User: The target is a Rieske domain-containing protein from Actinomadura rubrobrunea, possibly just one domain of it: MTASDRVRVSVSTGATRCERRTCPFTAMISIHINDRSINRTYDMCWLHWRNLVALHANGGASVHYEDQAVELIARAN

The starting binder is a nanobody: QVQLVESGGGLVQAGGSLRLSCAASGSILSLSDVGWYRQAPGKQRELVAAITRGGRTDYADSVKGRFTLSRDNAKNTVYLQMNSLKPEDTAVYYCNVDDSTSYWGQGTQVTVSS

In silico complex, binder last:
């Protein structure tokens, strides 16, 4: 069985702190990682979400952006 | 290759102001997220402020209301305006592009005397 590599990007639904160690910022983006042996969701702020996605995408994982996340990311740019 | 130069630090009395600059070559800062970190002696480097490529800013609670980030795209420079400085703000300040773990400049020393 070939494991499916997968990253799913959505809007954070909770007022939680960014899960990057020591980051003081509020999370805005939720990233579900199902890649290799990792299967969990991370809440990330505007500064830290991109590198987490890129880490897995550069390793070959497919990335899916939910429509609401696409809209939120576009407004933040 | 990216090169970052922090500048604008110095010695200032409590209540004073400084403006730090992060200038880049080899990178277009208007296309990047920029974070400002500080490190006091014996402490871990801490993130205090960030500006995204779209201009959104966020700040640590300890500096919110006193520090303001801005960007000058023509000069490829990000500024950190620091007002109402306190002795607790004393640290070496570093800018960082796109949350890099590899590219840190020398930093700029900020010393706030009471």
């Amino acid at each position: 069985m070939t494991a499916s590599d997968r990253v799913r990007v959505s809007v954070s639904t909770g007022a939680t702190r960014c899960e990057r160690r020591t980051c003081p910022f509020t999370a805005m983006i939720s990233i579900h990682i199902n890649d290799r042996s990792i299967n969990r969701t991370y809440d990330m702020c505007w500064l830290h979400w991109r590198n987490l996605v890129a880490l897995h995408a550069n390793g070959g994982a497919s990335v899916h952006y939910e429509d609401q996340a696409v809209e939120l990311i576009a407004r933040a740019n | 290759q990216v090169q970052l130069v922090e500048s604008g630090g110095g010695l200032v009395q409590a209540g004073g102001s400084l403006r730090l600059s992060c200038a880049a070559s080899g990178s277009i800062l208007s296309l990047s997220d920029v974070g400002w970190y500080r490190q006091a002696p014996g402490k871990q480097r801490e993130l205090v402020a960030a500006i995204t490529r779209g201009g959104r800013t966020d700040y640590a609670d300890s500096v919110k209301g006193r520090f303001t980030l801005s960007r000058d795209n023509a000069k490829n420079t990000v500024y950190l305006q620091m007002n109402s400085l306190k002795p607790e703000d004393t640290a070496v300040y570093y800018c960082n592009v796109d949350d890099s773990t590899s590219y840190w400049g020398q930093g700029t020393q900020v010393t706030v005397s009471s």

Where do they meet?

Reply: The site includes target loop residues P24, F25, W46, L47 and H48, and helical residues R50, N51 and A76. The binder's framework and CDR2 cover the hydrophobic ones, while its D33 in CDR1 and D99 in CDR3 form salt bridges with target R50 and R20, respectively. Numbering runs sequentially along each chain, without an antibody scheme. All structures and outcomes here are computed, not measured.

User: With that nanobody as the baseline, what does the mutation R56Y do?

Reply: Predicted affinity increases. In CDR2, the arginine lies against target W46 and A76, whereas tyrosine rests on W46. Binder T52 gains a hydrogen bond to the target's A76 backbone, and binder D98 loses its backbone bond to target N51. An uncharged side chain probably suits this hydrophobic patch better. This mutant becomes the baseline.

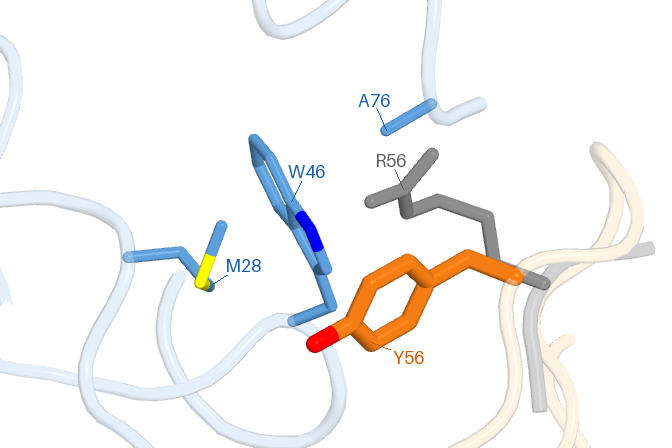
R56Y near target M28, W46 and A76, with the old side chain gray, the new one orange and target residues blue. Each close-up shows one of several predicted models, with close polar atoms joined by dashes; the discussion ignores those that don't recur across predictions.

User: What about G54S, in the same loop?

Reply: The modelled interaction gets weaker. Glycine only grazes target A76 and N77, while serine sits against both and hydrogen-bonds to the A76 backbone. These added contacts do not explain the decline. The baseline keeps its glycine.

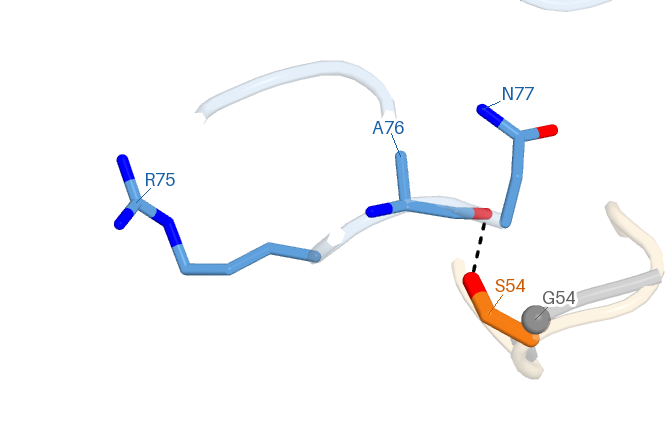
G54S beside target R75, A76 and N77.

User: How does R53Y fare?

Reply: It is predicted to be strongly deleterious. This CDR2 arginine touches target R50 and N77, despite sharing a positive charge with R50. Tyrosine retains only the N77 contact, and binder D99 gains a hydrogen bond to target H48. Removing the like charge apparently cannot make up for losing arginine's reach or flexibility, so R53 stays.

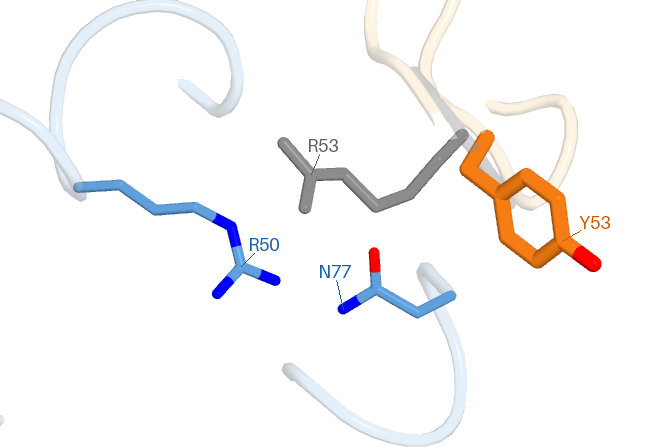
R53Y with target R50 and N77.

User: And D99Y, in CDR3?

Reply: Predicted affinity decreases sharply. The aspartate forms a salt bridge with target R20, leans on H48 and hydrogen-bonds to N51. Tyrosine touches R20 and H48 and hydrogen-bonds to R20, but the salt bridge and the N51 bond disappear. A rigid, bulky ring may fit this polar corner poorly. The mutation is dropped.

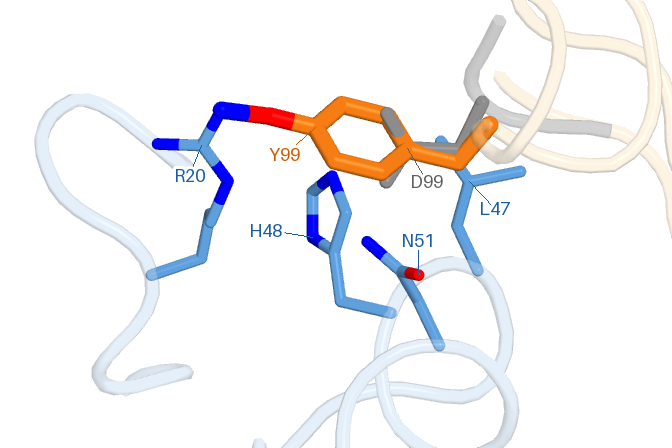
D99Y among target R20, L47, H48 and N51.

User: What happens with D58N and D99E together?

Reply: This mutant is far inferior by the score. In CDR2, N58 still rests on target F25 but lacks the aspartate's hydrogen bond to the T26 backbone. Binder E99 preserves the links to target R20, H48 and N51 and adds a hydrogen bond to H48, while binder R53 loses touch with target N77. The missing T26 bond is a plausible cause, though neither mutation is isolated. Neither is kept.

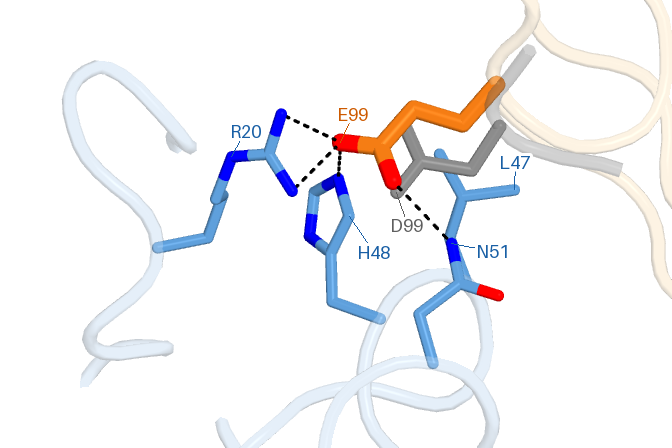
D99E with target R20, L47, H48 and N51.

User: What about S30R with D58G?

Reply: The pair is predicted to be very harmful. Binder S30, in CDR1, has no stable contact with the target, whereas D58 engages target F25 and T26. The mutant cannot be placed reliably, so its contacts are unknown. Removing the D58 side chain could be costly, but the new arginine may contribute. The baseline stands.

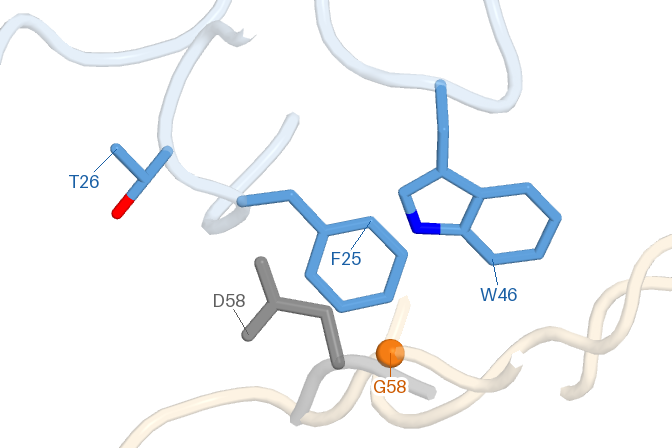
D58G near target F25, T26 and W46.

User: And Y56F with D58G?

Reply: The modelled interaction gets much weaker, and again no trustworthy pose emerges. Phenylalanine retains the ring that meets target W46 in the baseline, while glycine removes the side chain facing target F25 and T26. Two mutants sharing D58G and a steep decline cast suspicion on it, without testing it alone. Both mutations are discarded.

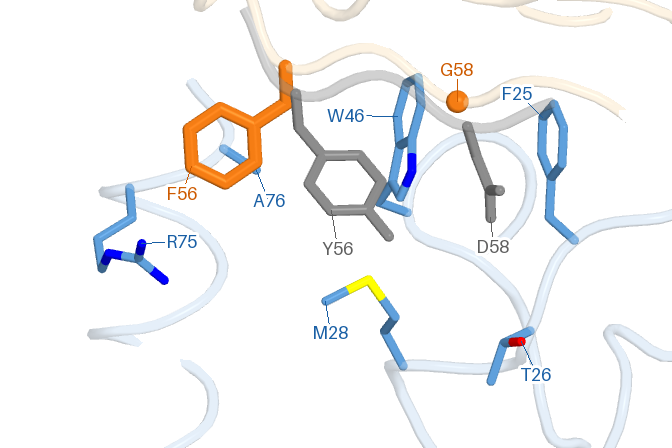
Y56F and D58G with target F25, T26, M28, W46, R75 and A76.

User: What does Y56K do?

Reply: Predicted affinity decreases. Lysine touches target A76 in place of W46, and binder D98 regains its backbone hydrogen bond to target N51. Both lysine and arginine trail tyrosine here, which suggests that this patch disfavors a positive side chain. The baseline retains Y56.

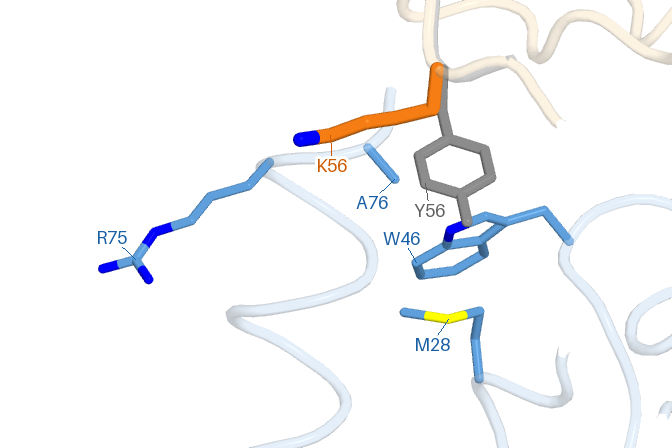
Y56K beside target M28, W46, R75 and A76.

User: How about D98L, in CDR3?

Reply: It is predicted to be highly deleterious. The aspartate only brushes target N51 in the baseline, yet with leucine the binder has no dependable placement. So faint a contact does not explain the loss, although an effect on loop shape or charge is possible. D98 stays.

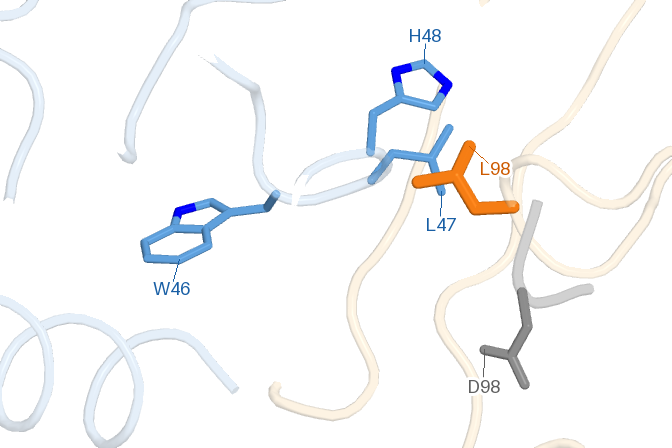
D98L laid onto the baseline's pose, near target W46, L47 and H48.

User: What comes of G54L plus Y59H?

Reply: By the score, this CDR2 pair is inferior. Leucine settles against target A76 and N77, which glycine hardly reaches, and binder Y56 picks up contact with A76. Histidine at 59, like the tyrosine, only skims target F25. The extra packing offers no explanation for the result, and the pair is left behind.

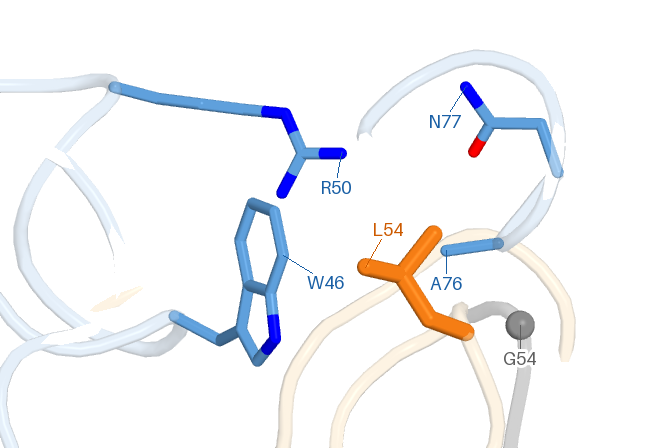
G54L with target W46, R50, A76 and N77.

User: And G54A with D98S?

Reply: Predicted affinity decreases greatly. In the baseline, G54 lies at the fringe of target A76 and N77, and D98 at the fringe of target N51. The mutant's pose is too uncertain to read. Each position has already proved sensitive by itself, so either mutation could be responsible. Neither carries forward.

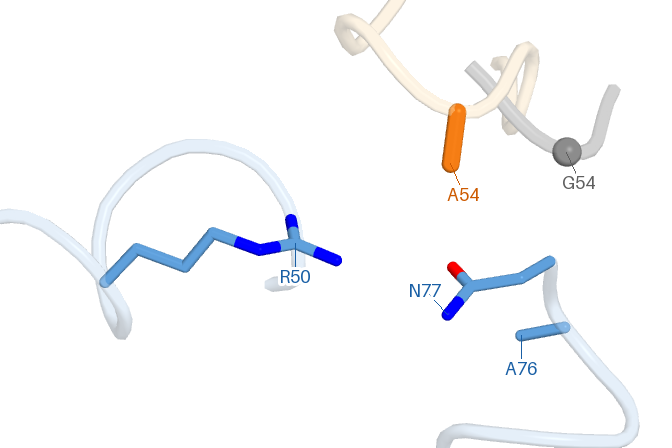
G54A near target R50, A76 and N77.

User: What about G54L with Y56D?

Reply: This combination is predicted to be severely harmful, and it yields no reliable pose. Aspartate replaces the ring lying on target W46 with a short, charged group, probably a poor partner for a hydrophobic surface. The milder decline when G54L accompanies Y59H points toward Y56D, though only indirectly. The baseline is unchanged.

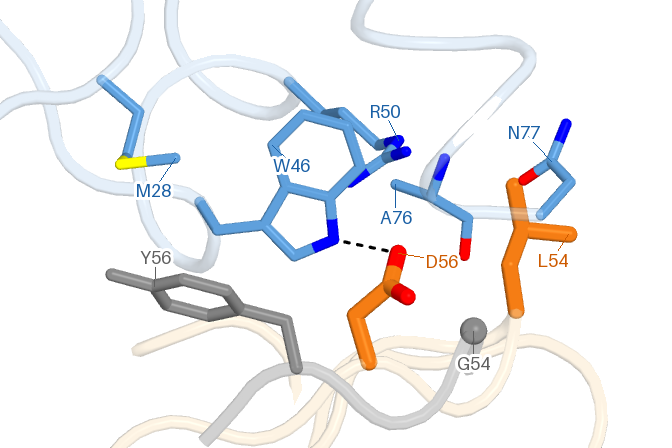
Y56D and G54L with target M28, W46, R50, A76 and N77.

User: How do D33F and Y56W fare?

Reply: The modelled interaction gets weaker. In this baseline, D33 of CDR1 is only loosely in touch with target W46, L47 and R50, and phenylalanine packs against W46. Tryptophan at 56 leaves target W46 for M28, L72 and A76. Binder D58 adds a hydrogen bond to target T26, and binder R53 no longer sits close to the charge of target R50. These seemingly favorable changes leave the decline unexplained. Both mutations are dropped.

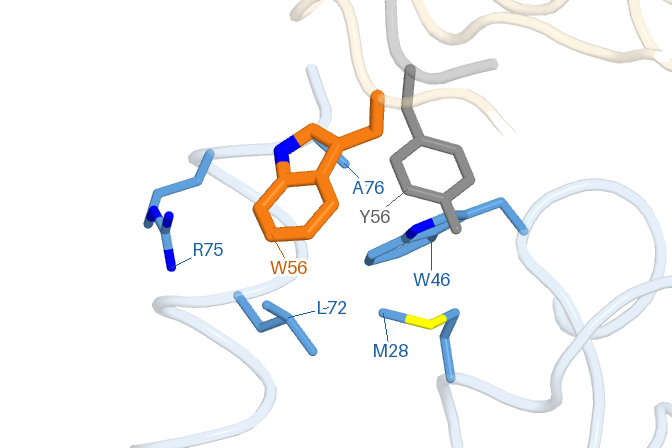
Y56W among target M28, W46, L72, R75 and A76.

User: What about D33T with G54S?

Reply: The pair is predicted to be beneficial. Threonine nestles against target W46 and L47 and hydrogen-bonds to the W46 backbone, fitting work for a small side chain bearing a methyl and a hydroxyl. Serine hydrogen-bonds to the backbone of target R75 and A76, and its own backbone also bonds with A76.

Elsewhere, binder L47 reaches target C23, binder D58 and D98 gain hydrogen bonds to target T26 and N51, respectively, and the close approach of like charges between binder R53 and target R50 disappears. Since G54S alone is inferior by the score, threonine appears to make the difference, either by itself or by cooperating with serine. Both enter the baseline.

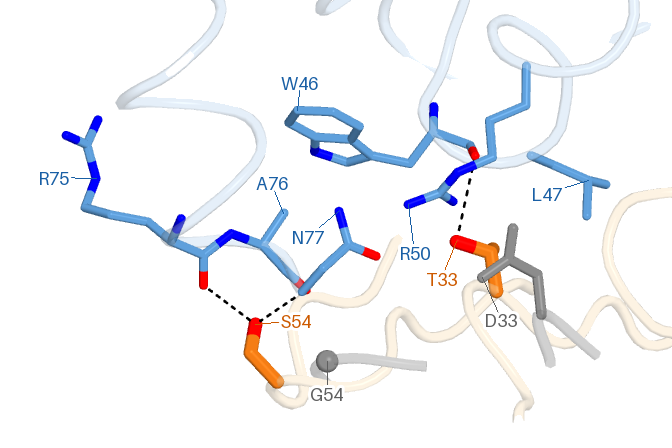
G54S and D33T with target W46, L47, R50, R75, A76 and N77.

User: What do S32Y and D98L do?

Reply: Predicted affinity decreases steeply. In CDR1, S32 hydrogen-bonds to target R50 and N77, while tyrosine finds no lasting contact. Leucine at 98 trades the backbone bond to target N51 for packing against target L47. The binder shifts, its D61 forming a salt bridge with target R17 and its T33 losing hold of target W46 and L47. The lost polar links may help position the binder. The pair is not kept.

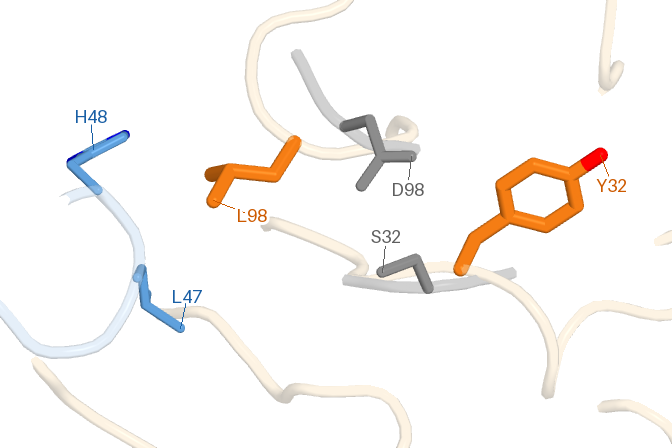
D98L and S32Y near target L47 and H48, with the old binder laid onto the new pose.

User: And S32R with Y56R?

Reply: That mutant is inferior by the score. Binder R32 gives up serine's hydrogen bonds and lies against target R50. Binder R56 exchanges target W46 for A76 and comes near R75, while binder L47 loses target C23. Each new arginine faces a like charge, so repulsion may contribute at either position. The baseline holds.

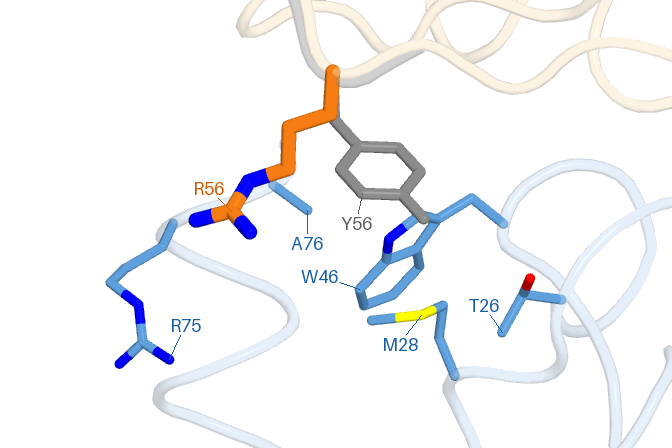
Y56R beside target T26, M28, W46, R75 and A76.

User: How about R53K with D58L?

Reply: The modelled interaction gets far weaker, with no credible placement for the binder. In the baseline, R53 rests on target N77, and D58 touches target F25 while hydrogen-bonding to T26. Leucine's side chain cannot make those bonds, and lysine keeps arginine's charge but not its shape. Either could matter, and neither is retained.

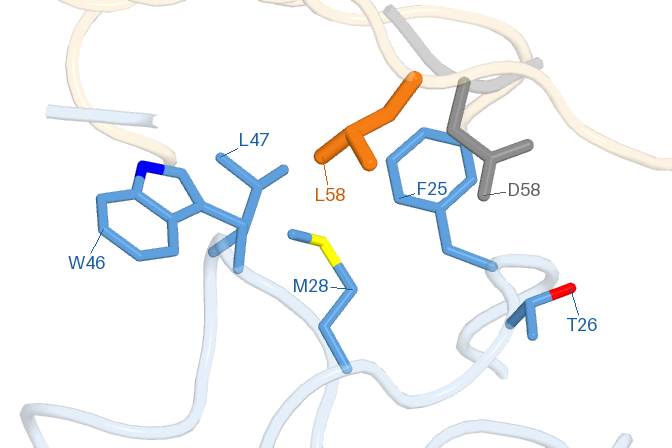
D58L with target F25, T26, M28, W46 and L47.

User: What does T33Y do?

Reply: It is predicted to be very harmful. Tyrosine touches target L47 and R50 and hydrogen-bonds to R50 and N77, but abandons threonine's packing and backbone bond with W46. Binder L47 loses target C23, binder R53 loses target N77 and nears the charge of R50, and binder D58 loses a bond to target T26. A new salt bridge from binder D61 to target R17 does not compensate. The ring seems too large to fit without disturbing the interface, so T33 stays.

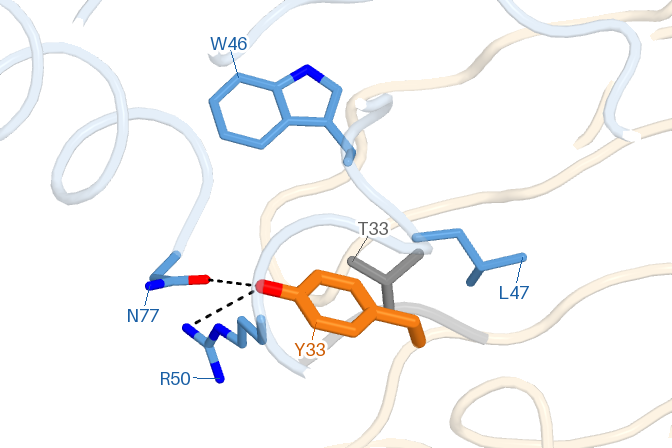
T33Y among target W46, L47, R50 and N77.

User: What about Y56I with D99R?

Reply: Predicted affinity increases. Isoleucine keeps position 56 hydrophobic, contacting target A76 instead of W46. Arginine at 99 gives up the aspartate's links to target R20, L47 and H48 and lies against R50, despite their like charges. Binder R53 gains a backbone-to-backbone hydrogen bond with target A76, and binder D98 now touches target L47. The hydrogen bonds from binder T33 to target W46 and from binder D98 to target N51 are lost.

A closer CDR2 fit around target A76 may outweigh the losses, but the credit cannot be divided between the mutations. Both join the baseline.

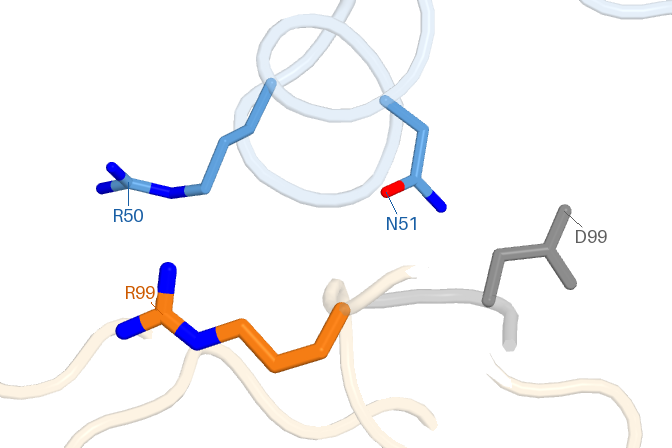
D99R near target R50 and N51, with the old binder laid onto the new pose.

User: Which design is best overall?

Reply: The one carrying D33T, G54S, R56I and D99R relative to the start. It is far superior to the starting nanobody by the score, and its interface is predicted with confidence.

Its sequence is: QVQLVESGGGLVQAGGSLRLSCAASGSILSLSTVGWYRQAPGKQRELVAAITRSGITDYADSVKGRFTLSRDNAKNTVYLQMNSLKPEDTAVYYCNVDRSTSYWGQGTQVTVSS

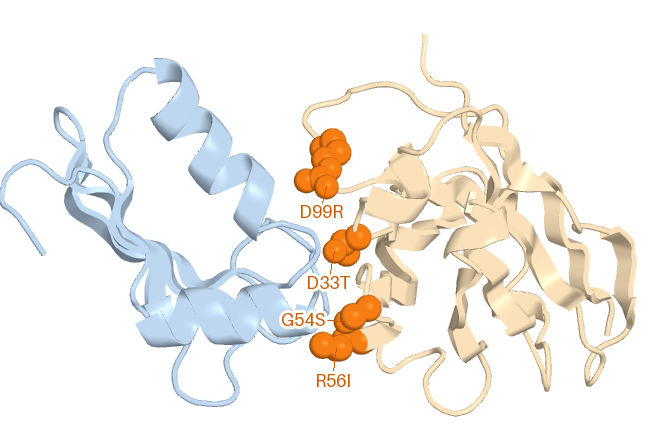
The whole final complex, with the target pale blue, the binder pale orange and side chains that differ from the start as orange spheres.

User: What does this target want from a binder?

Reply: The predictions favor hydrophobic cover for the target's loops, together with hydrogen bonds to its exposed backbone. Binder L47, A50 and A60 cover the patch formed by target C23, P24, F25 and L47. Aspartate at binder 58 lies on target F25 and bonds to T26. Every mutant replacing it fares much worse, though always with a second mutation.

At binder 33, the predictions favor a compact threonine against target W46 and L47, paired with serine at 54. That serine joins binder T52 and R53 in hydrogen-bonding to the target backbone around A76. Position 56 does best with an uncharged, hydrophobic side chain: tyrosine, or isoleucine alongside R99. In the final CDR3, D98 forms a salt bridge with target R50, R99 lies against that same residue, and S100 hydrogen-bonds to target N51.

On the binder, the predictions argue against aromatic rings at 33, tyrosine at 53 or 99, charge at 56 and leucine at 98. Less directly, they disfavor large replacements for S32. They also give no reason to chase added contacts at a single position, since several mutants gain them while predicted affinity decreases.